Designing a minibinder against a KSB1 peptidylprolyl isomerase

The target is a peptidylprolyl isomerase, or possibly one domain of it, from a candidate division KSB1 bacterium.

Target sequence: MKPEADHIEVQHILIGFYGSLPGQSLNRPQSEAEALAKQVFEQAQQGADFDALVRQYSNDAYPGRYKLANAGVATTEGEYDRRMMVTGFGDVAFQLEVGEIGMAAYDPEKSKYGWHIIKRLQ

Its site combines strand residues such as H12, L14 and Y66 with loops bearing L21, D60 and Y113, and an exposed stretch from E77 to V86. The binder, 70 residues long, meets it with its second helix, the following loop and the start of its third helix.

Starting binder: KEKYYKLILKILKQNKEQFKDDEEFKLFLQFIEVALKNGIFSIPTFFDKFFEKFYPLFEEYEDEFKKLAQ

The predicted pose of the binder on its target:
Amino acid sequence: MKPEADHIEVQHILIGFYGSLPGQSLNRPQSEAEALAKQVFEQAQQGADFDALVRQYSNDAYPGRYKLANAGVATTEGEYDRRMMVTGFGDVAFQLEVGEIGMAAYDPEKSKYGWHIIKRLQ
Amino acid sequence: KEKYYKLILKILKQNKEQFKDDEEFKLFLQFIEVALKNGIFSIPTFFDKFFEKFYPLFEEYEDEFKKLAQ
Repeated sequence: MKPEADHIEVQHILIGFYGSLPGQSLNRPQSEAEALAKQVFEQAQQGADFDALVRQYSNDAYPGRYKLANAGVATTEGEYDRRMMVTGFGDVAFQLEVGEIGMAAYDPEKSKYGWHIIKRLQ
Repeated sequence: KEKYYKLILKILKQNKEQFKDDEEFKLFLQFIEVALKNGIFSIPTFFDKFFEKFYPLFEEYEDEFKKLAQ
């Protein structure tokens, strides 16, 4: 297990499914969201323009960029605390090297909104 | 969504003393402040985690929320 940084910046693509995002009318079933997330993740890992993938696929608001402070670290201006995120998001994000892309898979408890494809920017 | 976040901020600040030892309350307050400063209100991955925990508090202000809904 790698030591985690105190501060990171990430960008993510959220791929949700029917019923997973309050206030959004998503029609895709969960199985299609999983397939889409895996395809987008593969595109990102193959060097596709990540910002363009966010615009094309994300169910979160563009640009989906977040500055995060790790748990127990004082936040600076504009940062969100890691604990404000679903657990799966933080667990993937703080294990990434700069430039690396990971995925927090849907989990009813740890990542209940769907799949997060996460790129560490800093 | 901004007017709802502003009402939520008001409520949290008014109840700050009651929850001064609750770390998740402090985190939610910080989240709302950062969201308002950044102008970003379409982040379901942050908001729902904390709103659900403090929903009993927000029930006490139901009439104020109804006014915003028009």

All structures and outcomes here are computed predictions, plausible but untested. Each step makes one mutation in the working design, the best binder so far, and is compared with it.

1. D48S shortens an aspartate in the binder's third helix that hydrogen-bonds to target Y113. With serine in the sequence, predicted affinity is essentially unchanged. S48 rests against target P22 and Y113, so the aspartate's bond seems dispensable. The working design keeps D48.

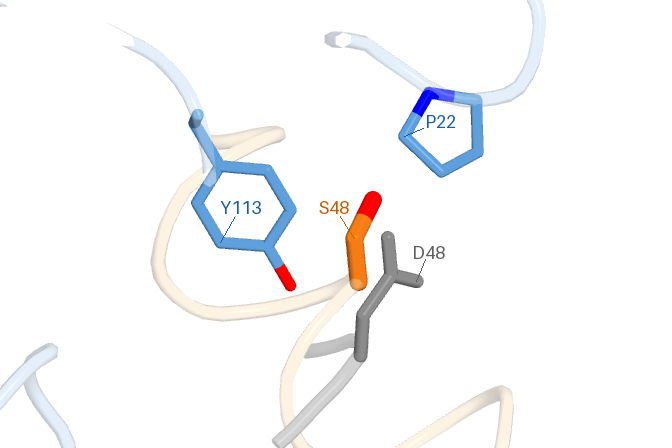
D48S beside target P22 and Y113, with the old side chain gray, the new one orange and target residues blue. Only one of the repeated predictions is pictured each time, with dashes for its possible hydrogen bonds; the text goes by what most predictions agree on, which may be fewer bonds.

2. F50Q, in the same helix, replaces a ring lying against target M84. Modelled association is on par with the working design. Glutamine still reaches M84, suggesting that this contact needs no aromatic ring. F50 stays.

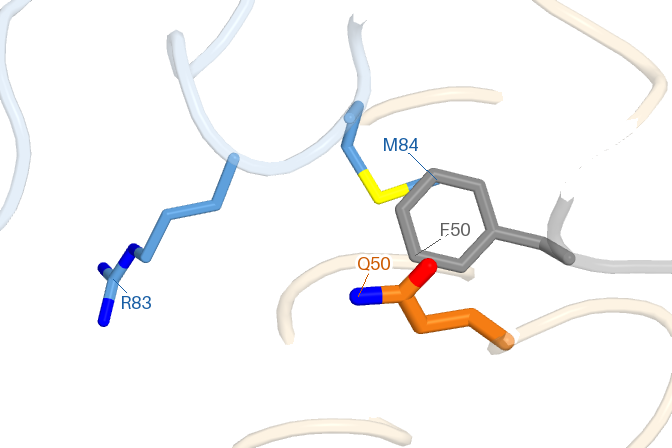
F50Q with target R83 and M84.

3. E52P changes a third-helix glutamate that has no lasting contact with the target. In the model, this leaves the binder worse at binding, and it is dropped. The variant cannot be placed on the target reliably. Proline lacks a backbone NH and may disrupt the helix, though no contacts are available to confirm that.

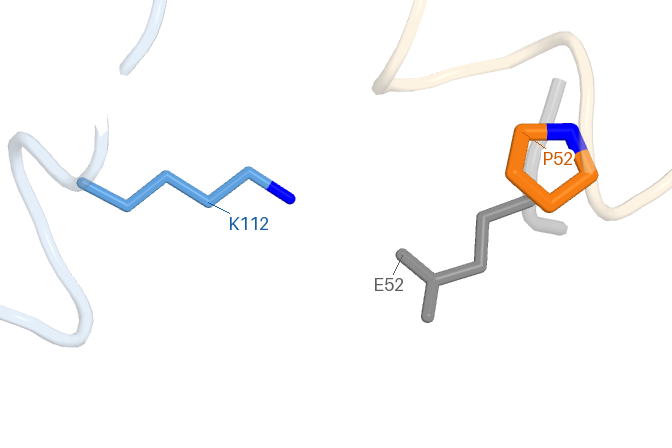
E52P with target K112.

4. P44Y swaps a binder loop proline that touches target L21 and makes a backbone hydrogen bond to Y113. The variant is predicted to bind more tightly and becomes the working design. Y44 nestles among target L14, L21, D60 and Y113 and hydrogen-bonds to the backbone of P22. A large ring with a polar tip probably fills this pocket more completely. Nearby contacts shift too: binder I40 replaces I43 against target Y66, and binder S42 bonds to target D60.

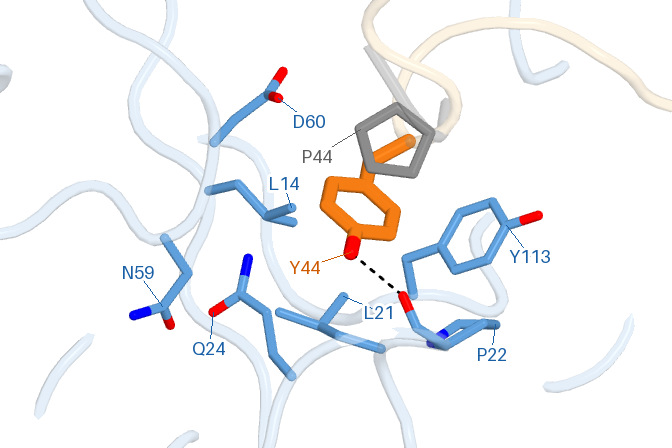
P44Y among target L14, L21, P22, Q24, N59, D60 and Y113.

5. T45D alters the next loop residue, which now sits against target H12, Y66 and F89 and pairs backbone to backbone with V86. The prediction is reduced affinity, so T45 stays. Aspartate loses those contacts and only grazes target M85, V86 and Y113. A charge is probably unwelcome in these largely aromatic surroundings.

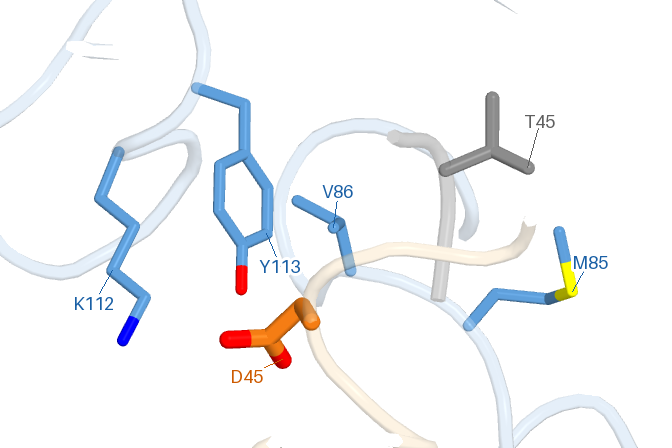
T45D with target M85, V86, K112 and Y113, the old binder overlaid on the new pose.

6. A35S adds a hydroxyl to a second-helix alanine that just brushes target Y80. The model classes it as affinity-enhancing, and it joins the working design. S35 hydrogen-bonds to Y80, likely turning a near miss into a useful contact with little added bulk. Binder V34 also gains contact with target E79.

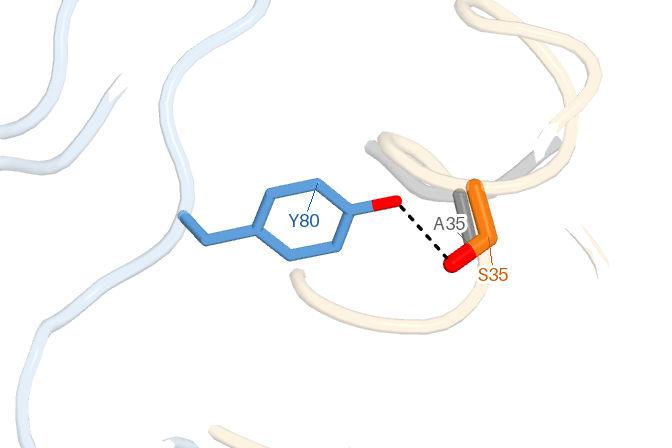
A35S beside target Y80.

7. T45H replaces the loop threonine, which now also hydrogen-bonds to target Y66. With histidine in place, predicted affinity is far lower, and the mutation is discarded. H45 keeps a bond to Y66 but loses target H12, F89 and the V86 backbone pairing, while binder F46 loses target Y66 and Y80. The ring seems too bulky to let the loop seat properly.

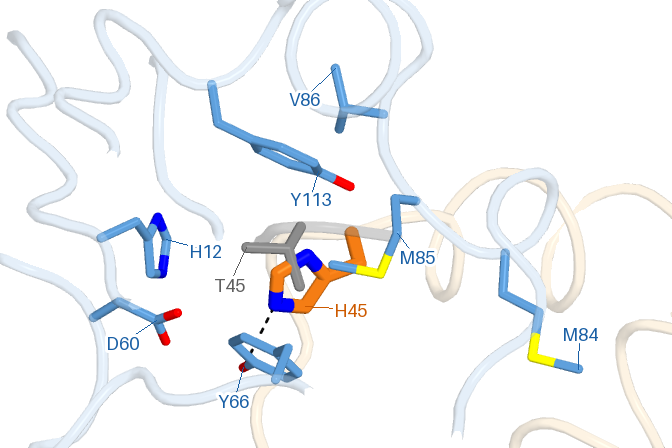
T45H among target H12, D60, Y66, M84, M85, V86 and Y113.

8. Y44V shrinks the binder tyrosine lodged among target L14, L21, D60 and Y113. Computed association is strongly disfavored, so Y44 remains. Valine scarcely reaches Y113, and neighboring T45 loses its contact with target H12 and its bonds to Y66 and V86. The tyrosine may therefore help position the loop as well as fill the pocket.

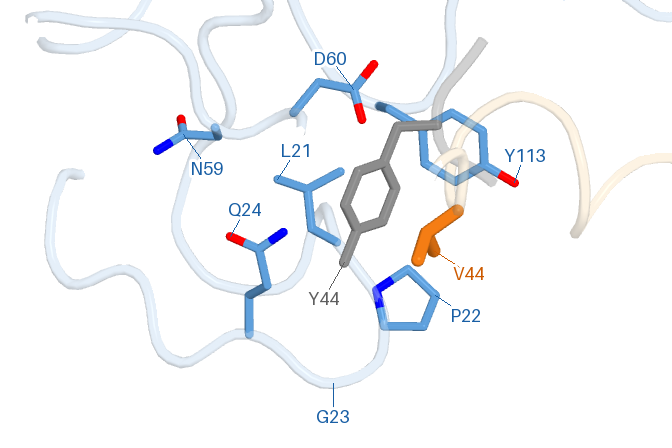
Y44V with target L21, P22, G23, Q24, N59, D60 and Y113.

9. L27A trims a second-helix leucine that leans on target D81 and R83. In the model, the binder becomes much worse at binding, and L27 is retained. Alanine touches target M84 instead. Leucine's length probably lets it cover the nonpolar portions of those charged side chains.

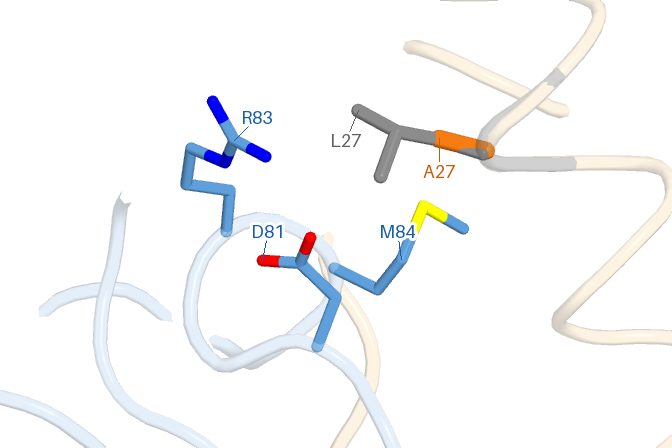
L27A with target D81, R83 and M84.

10. T45D returns, now alongside S35, replacing the threonine that contacts target H12, Y66, F89 and V86. This variant is expected to bind more loosely and is set aside. Here aspartate keeps H12 and the bonds to Y66 and V86, but loses F89 and lies close to the negatively charged target D60. The pose differs from step 5, yet both results suggest that a negative charge suits this spot poorly.

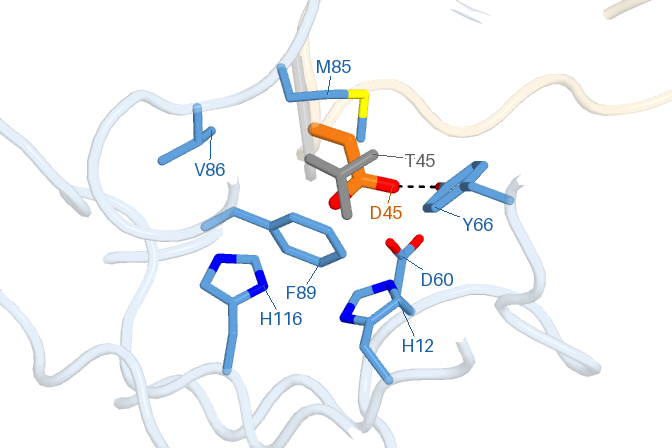
T45D among target H12, D60, Y66, M85, V86, F89 and H116.

11. V34I enlarges a second-helix valine resting on target G78, E79 and Y80. The modelled effect is affinity-reducing, so V34 stays. Isoleucine keeps E79 and Y80 but trades G78 for M84. The extra carbon may spoil a close fit against this target loop.

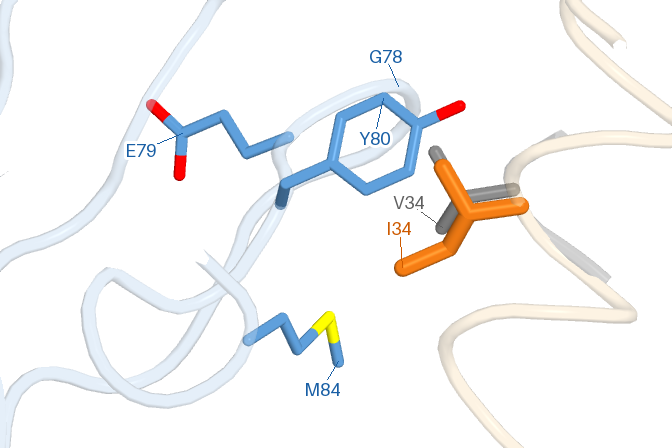
V34I with target G78, E79, Y80 and M84.

12. F47A removes the ring from a binder loop residue whose contact is a backbone-to-backbone hydrogen bond with target M84. It is predicted to enhance affinity and enters the working design. Alanine keeps the same bond, which needs no particular side chain. The contacts do not explain the gain.

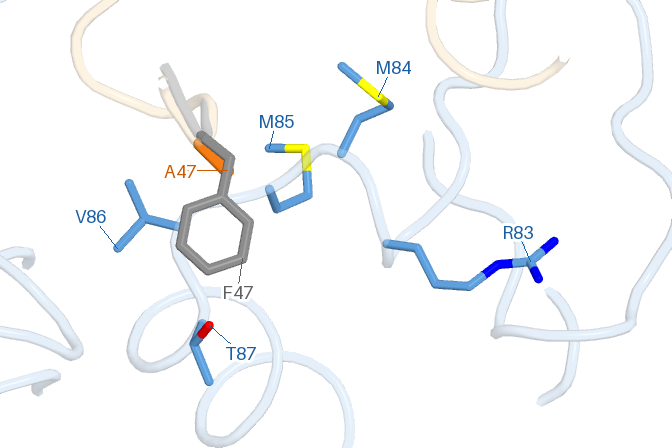
F47A beside target R83, M84, M85, V86 and T87.

13. Y44G strips away the binder side chain that fills the L14, L21, D60 and Y113 pocket and bonds to target P22. With glycine there, expected affinity is lower, and Y44 is kept. G44 only skims the pocket. Binder T45 gains bonds to target H12 and D60, but these apparently cannot make up for the missing ring.

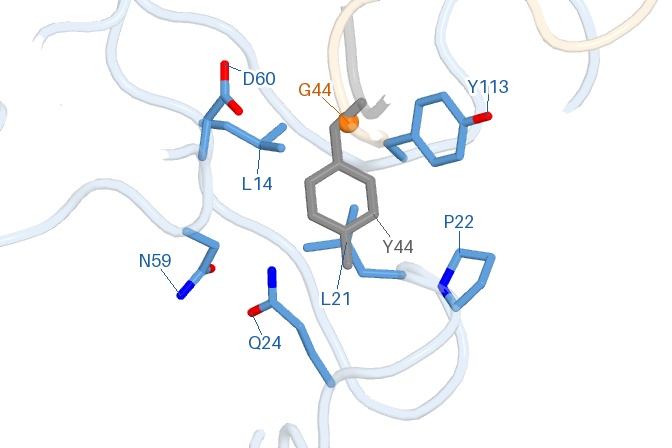
Y44G with target L14, L21, P22, Q24, N59, D60 and Y113.

14. N38D changes a second-helix asparagine that hydrogen-bonds to the backbone of target G78. Modelled association is heavily disfavored, so N38 remains. The bond disappears, and binder I40 loses target Y66. Aspartate cannot donate a hydrogen bond as the amide can, and its charge may be repelled by target E77 and E79.

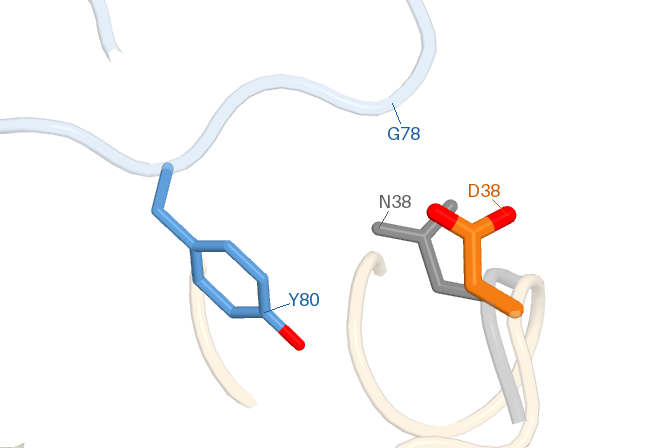
N38D with target G78 and Y80.

15. N38K puts a positive charge in place of that same G78-bonded asparagine. In the model, binding is about as good as before, and the working design keeps N38. Lysine lies against G78 without the bond, while binder I40 gains target Y80. The bond thus seems replaceable, pointing to negative charge as the likelier problem in step 14.

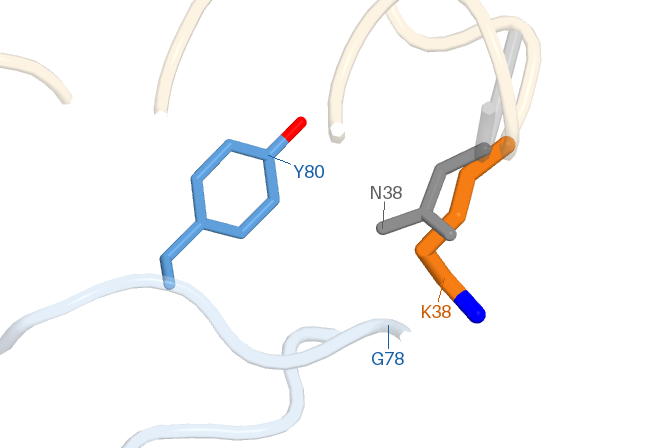
N38K with target G78 and Y80.

16. F46V shrinks a binder loop ring that contacts target Y66, Y80, M84 and M85. The variant is predicted to bind more loosely and is not adopted. Valine makes only glancing contacts, and binder T45 loses its bond to target Y66. Phenylalanine probably supplies the reach needed to span this patch of tyrosines and methionines.

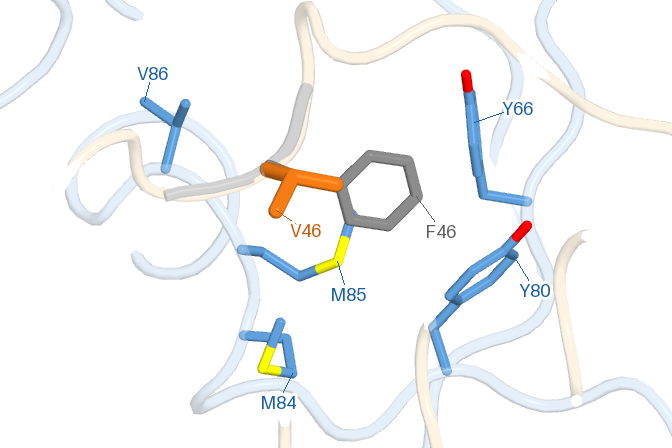
F46V among target Y66, Y80, M84, M85 and V86.

The best design carries A35S, P44Y and F47A. It is predicted to bind far better than the starting binder, with a confidently modelled interface.

Final binder: KEKYYKLILKILKQNKEQFKDDEEFKLFLQFIEVSLKNGIFSIYTFADKFFEKFYPLFEEYEDEFKKLAQ

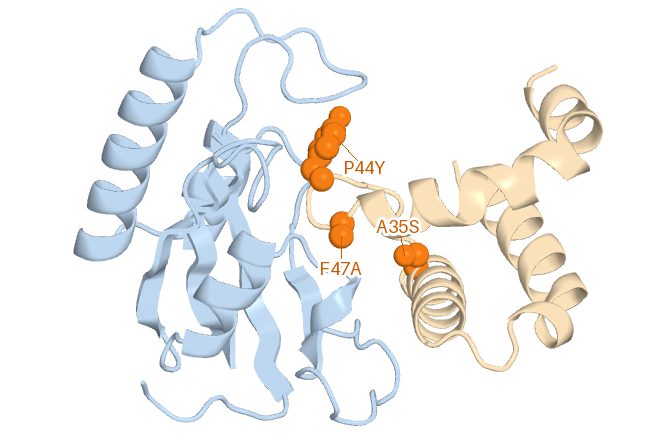
The final complex, with the target pale blue, the binder pale orange and side chains changed from the start as orange spheres.

Against this target, the predictions favor a well-seated binder loop. That means tyrosine at 44 for the pocket around target L14, L21 and Y113, a compact, uncharged threonine at 45 beside H12 and Y66, and phenylalanine at 46 against Y66, Y80, M84 and M85. Alanine suffices at 47, where the backbone makes the contact.

Along the binder's second helix, they favor leucine at 27 against target D81 and R83, valine at 34, serine at 35 to bond with Y80, and asparagine or lysine at 38 beside G78. Binder positions 48 and 50 tolerate the polar replacements tried. The predictions argue against shrinking 27, 44 or 46, adding bulk at 34 or 45, putting negative charge at 38 or 45, and placing proline at 52.